# Editing a minibinder against an SCP domain-containing protein

The target is an SCP domain-containing protein from the Microgenomates group.

Target sequence: MFNLINRERVSRGIKLLTFDAKLVEVARVHAKDMFARGYFSHYSPENQTVADRAENLQVDFLVIGENLAYAPDIELAHKGFMNSEGHRANILSTDFSRVGVGIINGGIYGEMFVQVFTN

Starting binder: MVLYATLSKLEEIKKNEKERRIYLSFLIDYAKDRLGVEIKNFEGFKSEEEAFEKVLEILREAGYKKNEIIVLDFDDR

Computed backbone of the complex, before any changes:
């Protein structure tokens, strides 16, 4: 998924995003929680946001974005994001320089995808 | 937020409480916003499973094929 994001950016002359291991953990924590507790939202049941999750992992940032998908595979998740104006805007934003992707397998029901973007 | 469904997948999802909870509100919103069908008075349903079955009925009546991909796109950026 990281390579698909940067392929879209490079094809448009946009600066590549840097892979960030802390943002991967931010993304994986939320993806795991959504699947484990059976919800799909930017907000946890405790009203925690991607910004709160990033702060809890001591990520320094000024701007942050999050894309969520529940899809059969990586290709459909990516297509869904690129066909969605707001989600595509996160992938292509020049305000971001870093990205982390979390993917949790839900078995026959699909996969939970979380993309986290920061400056 | 983007969710993918087919009618055949939703039949399996109906059997799983966590999966039903993930999808139900999004399917209700999809029926209203994209199909023009509003579900009111959920108090008349005995369970979330019964409400989910009503949404499946609405999708079938809208003419979706069994394996046709339905994209639930809620731009919440």
């Amino acid at each position: 998924m990281f390579n698909l994001i940067n392929r879209e950016r490079v094809s448009r002359g946009i600066k590549l995003l840097t892979f960030d291991a802390k943002l991967v953990e931010v993304a994986r924590v939320h993806a795991k929680d959504m699947f484990a507790r059976g919800y799909f939202s930017h907000y946890s049941p405790e009203n925690q946001t991607v910004a709160d999750r990033a702060e809890n992992l001591q990520v320094d940032f000024l701007v942050i974005g999050e894309n969520l998908a529940y899809a059969p595979d990586i290709e459909l998740a990516h297509k869904g994001f690129m066909n969605s104006e707001g989600h595509r805007a996160n992938i292509l934003s020049t305000d971001f320089s870093r990205v982390g992707v979390g993917i949790i397998n839900g078995g026959i029901y699909g996969e939970m995808f979380v993309q986290v973007f920061t400056n | 937020m983007v969710l993918y469904a087919t009618l055949s997948k939703l039949e399996e999802i109906k059997k799983n409480e966590k999966e039903r909870r993930i999808y139900l509100s999004f399917l209700i919103d999809y029926a209203k916003d994209r199909l023009g069908v509003e579900i009111k008075n959920f108090e008349g349903f005995k369970s979330e499973e019964e409400a989910f079955e009503k949404v499946l009925e609405i999708l079938r009546e809208a003419g979706y094929k069994k394996n046709e991909i339905i994209v639930l796109d809620f731009d919440d950026r």

Every structure and binding effect described here is computed, and none is measured.

## The binder's first strand and second helix

Round 1. Does editing the binder with Val2Ile and Ile22Leu enhance binding?

Result: No, predicted binding falls, so the starting design remains the running best. Binder Val2 pairs its backbone with target Leu68 and Tyr70, while binder Ile22, in the second helix, rests against target Gly38, Tyr39 and Tyr70. The variant cannot be placed reliably, leaving the cause unclear.

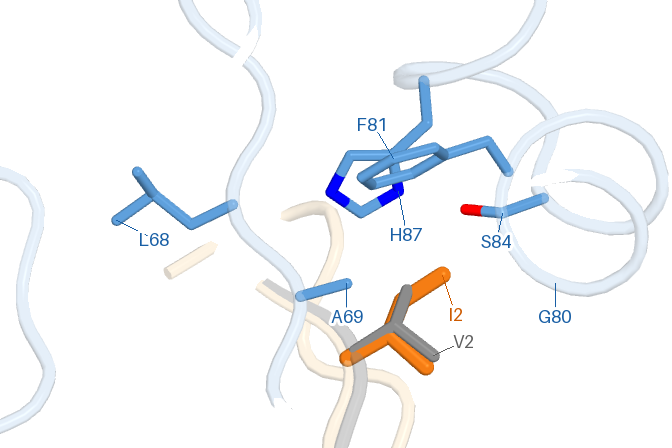
Val2Ile, with the old side chain gray, the new one orange, and target residues including Leu68, Gly80 and Phe81 blue. In every panel, a dashed line is a polar contact in that particular model; only those that persist from model to model count as bonds in the text.

Round 2. On a budget for improvements only, does Val2Ile with Tyr4Met qualify?

Result: It qualifies; predicted binding rises, and both edits carry forward. These strand positions keep their backbone pairing. The larger Ile2 adds target His87 to its packing against Gly80 and Phe81, while Met4 gives up tyrosine's hydrogen bonds to the backbone of target Leu76 and Gly80. Better nonpolar fit may explain the pair's gain.

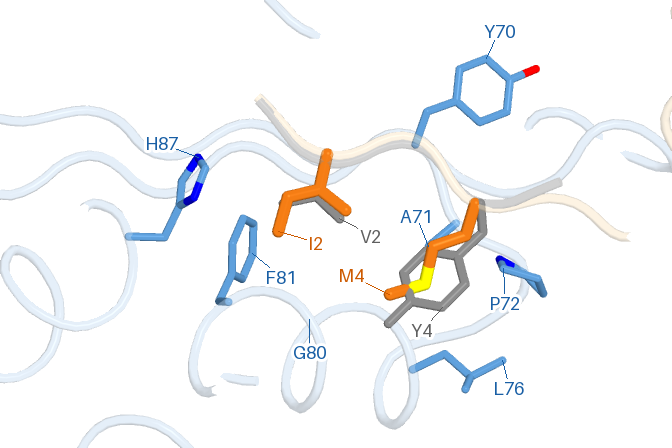
Val2Ile and Tyr4Met beside target Tyr70, Leu76, Phe81 and His87.

Round 3. Gain, loss or no change from Arg21Lys with Ile22Leu?

Result: A predicted loss. Binder Arg21 has no steady target contact, whereas its helix neighbor Ile22 sits in the interface. Both swaps are conservative, yet no dependable complex emerges to explain the drop.

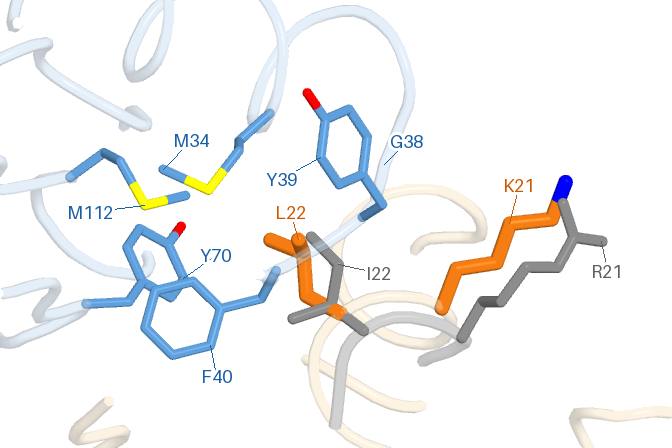
Arg21Lys and Ile22Leu with target Gly38, Tyr39, Phe40 and Tyr70.

Round 4. Can I order Met4Ser with Glu19Tyr without worrying about losing binding?

Result: No, binding is expected to drop. The small Ser4 still touches target Ala71 but loses Pro72 and Leu76. In the binder's second helix, Tyr19 reaches target Phe35 but lacks glutamate's hydrogen bond to target Tyr70. Either loss could matter.

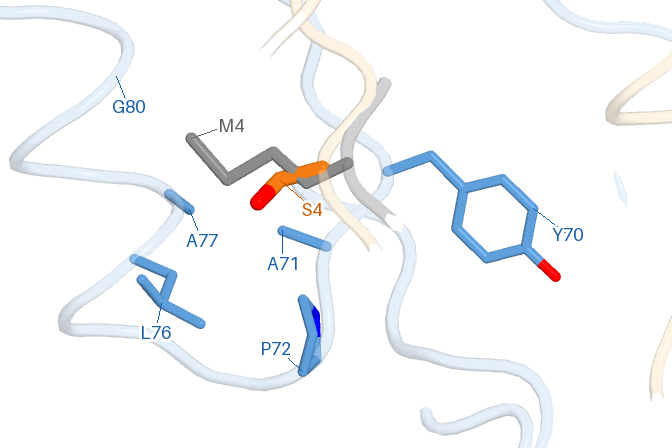
Met4Ser beside target Ala71, Pro72 and Leu76.

## Around the target's Phe40 and Tyr70

Round 5. Does Leu3Ile with Asn16Gln strengthen binding?

Result: No, predicted binding falls sharply. In the running best, strand residue Leu3 lies against target Phe40, and loop residue Asn16 against target Tyr109. The variant's placement is uncertain, so its contacts offer no explanation.

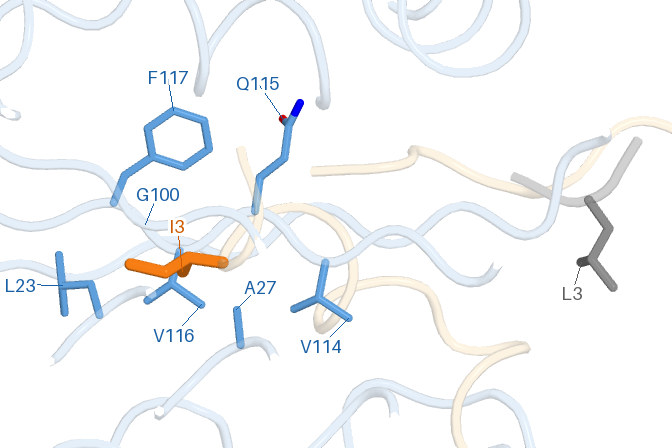
Leu3Ile laid onto the earlier design's pose, with target residues including Leu23, Val114 and Phe117.

Round 6. If only stronger binders make the budget, does Phe26Arg with Ile69His get in?

Result: It doesn't; computed binding goes down. Helix residue Arg26 keeps touching target Phe40 and adds a hydrogen bond to its backbone, but loop residue His69 only grazes target Leu76, where isoleucine packs. Polar replacements may suit these hydrophobic partners less well.

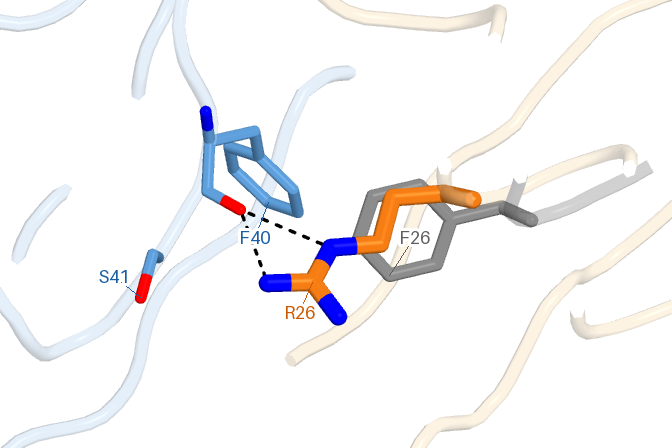
Phe26Arg beside target Phe40 and Ser41.

Round 7. Do Ile2Phe and Met4Tyr bring a gain, a loss or no change?

Result: A loss in modelled binding. Binder Phe2 picks up target Ala69 and Ala77 but leaves His87. Binder Tyr4 hydrogen-bonds to the backbone of target Leu76 but leaves Ala71. The rings may be too bulky together for this strand.

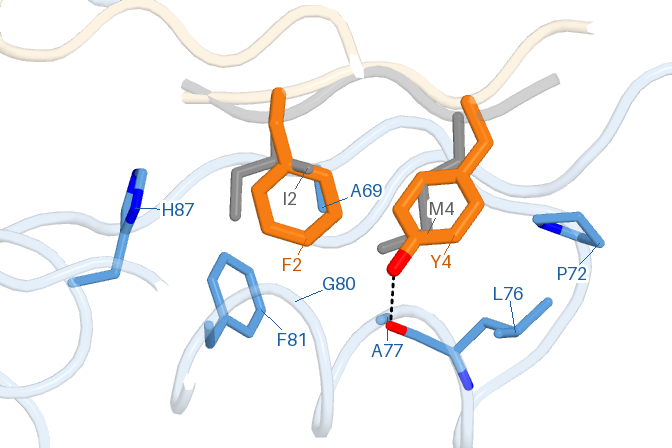
Ile2Phe and Met4Tyr among target Ala69, Leu76, Ala77 and His87.

Round 8. Can I order Ile22Leu with Tyr23Trp and expect to keep binding?

Result: Yes, binding is predicted to improve, and both edits join the running best. Binder Leu22 keeps isoleucine's partners and adds target Phe40. The broader Trp23 settles against target Tyr70, which Tyr23 only brushes. Ile22Leu also appears in two losing pairs, so any benefit it brings may depend on the accompanying edit.

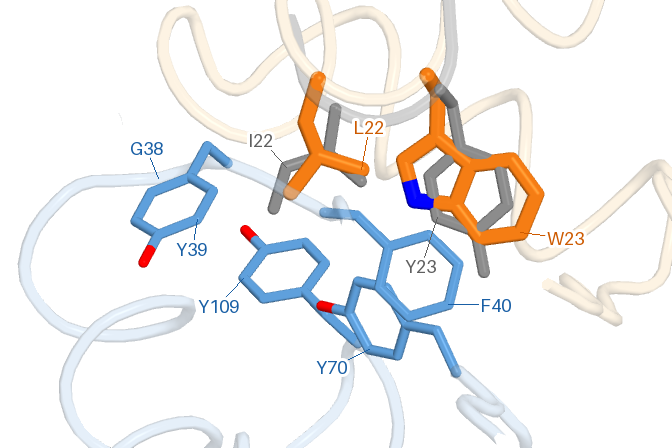
Ile22Leu and Tyr23Trp with target Tyr39, Phe40 and Tyr70.

## The paired strand and the target's Tyr109

Round 9. Does Met4Leu enhance binding?

Result: No, it greatly reduces predicted binding. Leu4 keeps the backbone pairing with target Tyr70 and the packing against Ala71 and Leu76, although binder Ile2 loses target His87. Such modest changes hardly explain the drop. Perhaps branched leucine fits less easily than flexible methionine.

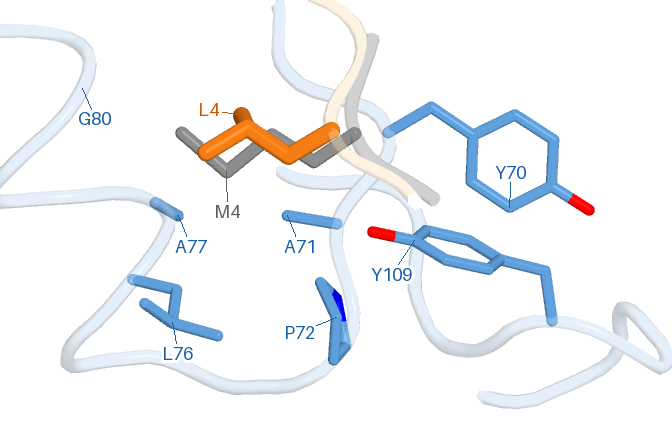
Met4Leu beside target Tyr70, Ala71, Leu76 and Tyr109.

Round 10. With funds only for gains, does Asn16Arg with Glu19Ala qualify?

Result: It doesn't; predicted binding drops steeply. In the running best, binder Asn16 hydrogen-bonds to target Tyr109, and binder Glu19 to target Tyr70. Alanine's side chain cannot make such a bond, which may contribute, but the new complex is too uncertain to inspect.

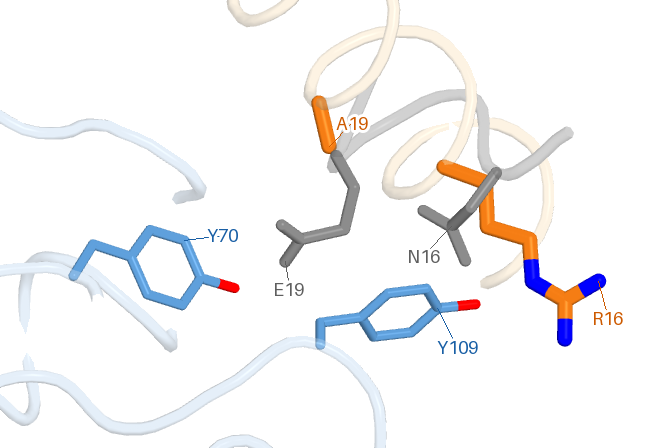
Asn16Arg and Glu19Ala laid onto the earlier design's pose, beside target Tyr70 and Tyr109.

Round 11. Gain, loss or no change from Ile2Val with Glu19Lys?

Result: A large predicted loss. The shorter Val2 loses target Phe81, while Lys19 reverses the charge and leaves target Tyr70 for Phe35. Binder Asn16 also loses its hydrogen bond to target Tyr109. As in rounds 4 and 10, removing a carboxylate suited to tyrosine's hydroxyl may hurt.

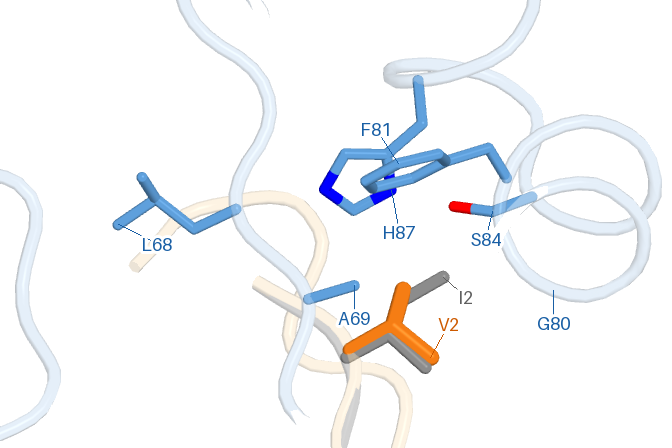
Ile2Val with target Gly80, Phe81 and His87.

## The binder's ends and the scaffold behind the interface

Round 12. Can I order Met1Tyr with Arg77Tyr without risking binding?

Result: No, binding is expected to fall substantially. Tyr1 keeps target Phe40 and Leu68 but loses methionine's contacts with Ser41 and His42. At the binder's other end, Tyr77 packs against target His42 in place of a backbone hydrogen bond. Binder Leu22 also loses target Phe40, suggesting the disturbance spreads.

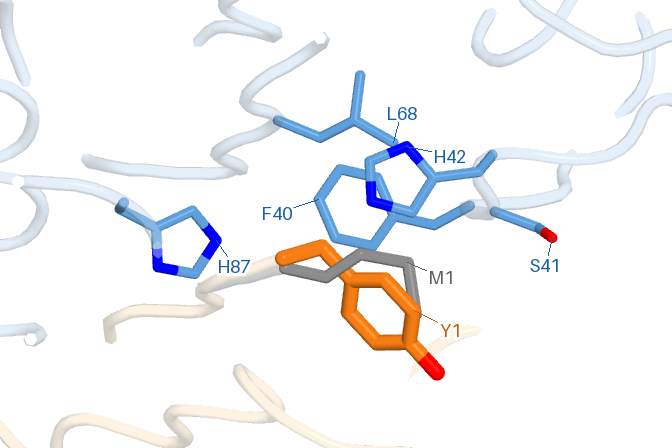
Met1Tyr beside target Phe40, Ser41, His42 and Leu68.

Round 13. Does Ile2Phe with Phe74Trp improve binding?

Result: No, modelled binding is much weaker. Binder Phe2 again adds target Ala69 and Ala77. Loop residue Trp74 loses phenylalanine's faint touch on target His87, and binder Asp73 loses its hydrogen bond to target Ser84. As in round 7, extra contacts at position 2 need not mean a better fit.

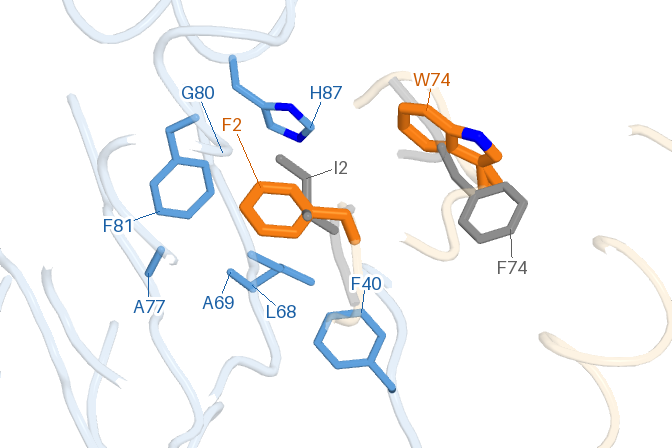
Ile2Phe and Phe74Trp with target Ala69, Ala77, Phe81 and His87.

Round 14. My budget covers only improvements. Does Asp73Ser qualify?

Result: It doesn't; computed binding falls a long way. Asp73, on the binder's second strand, hydrogen-bonds to target Ser84. A shorter, uncharged serine may fail to hold that link, though there is no trustworthy structure of the variant complex to confirm it.

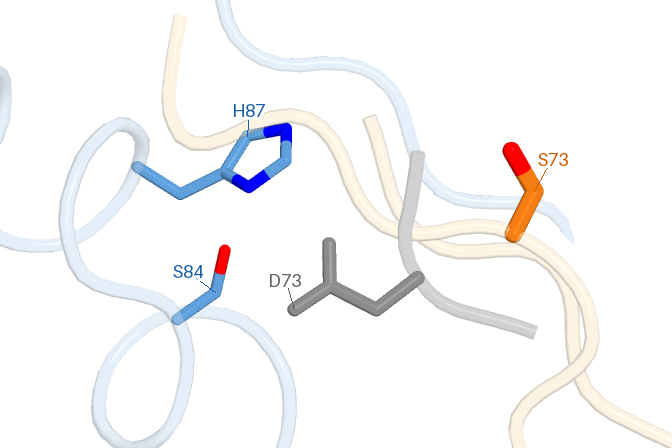
Asp73Ser laid onto the earlier design's pose, near target Ser84 and His87.

Round 15. Is Leu3Phe a gain, a loss or no change?

Result: A large loss in predicted binding. Near the binder's N-terminus, Leu3 touches target Phe40 and Tyr70, and the variant has no reliable bound position. Together with round 5, this suggests that leucine's shape matters beyond its hydrophobicity.

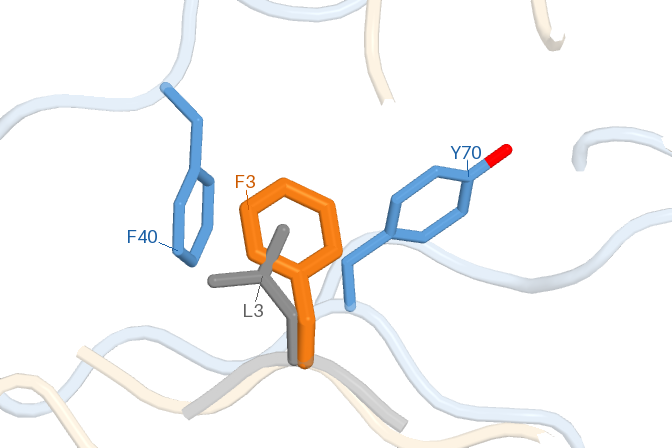
Leu3Phe beside target Phe40 and Tyr70.

Round 16. Can I order Ile58Val without fear of losing binding?

Result: Yes, binding is predicted to improve, and the edit is kept. Position 58 lies in the binder's third helix, where neither side chain steadily touches the target. Contacts do not explain the gain, which may come from packing within the binder.

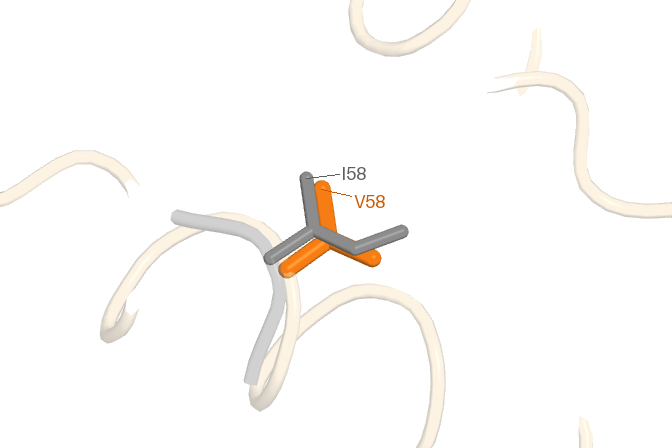
Ile58Val, with no target residue close enough to be drawn.

## What this target wants from a binder

The best design overall carries Val2Ile, Tyr4Met, Ile22Leu, Tyr23Trp and Ile58Val, and its predicted binding is far better than the starting design's.

Final binder: MILMATLSKLEEIKKNEKERRLWLSFLIDYAKDRLGVEIKNFEGFKSEEEAFEKVLEVLREAGYKKNEIIVLDFDDR

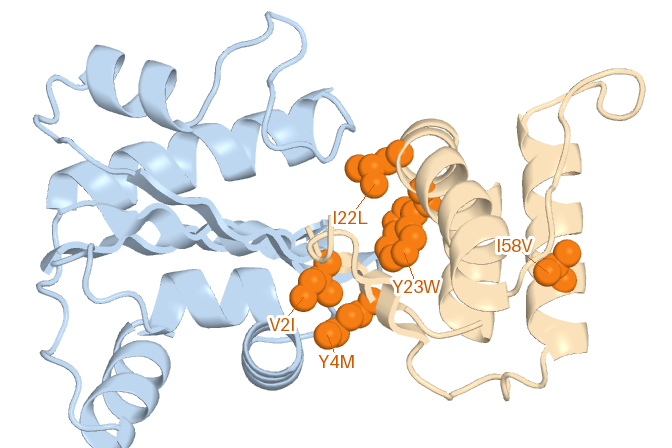
The final complex, with the target pale blue, the binder pale orange and the side chains that differ from the start as orange spheres.

The predictions favor a binder strand that pairs with target Leu68 and Tyr70 and carries nonpolar, nonaromatic side chains: Met1, Ile2, Leu3 and Met4. Shape appears important, since Leu3Phe and Met4Leu are each very costly alone. On the binder's second helix, they favor Leu22 with aromatic Trp23 and Phe26, covering target Gly38 to Phe40 and Tyr70. Away from the interface, they prefer valine at binder position 58.

They also favor keeping the polar links from binder Asn16, Glu19 and Asp73 to target Tyr109, Tyr70 and Ser84, respectively, although only Asp73 is tested alone. On the less direct evidence of paired edits, they discourage rings at binder positions 1 and 2, replacing Glu19, and polar side chains at positions 26 and 69.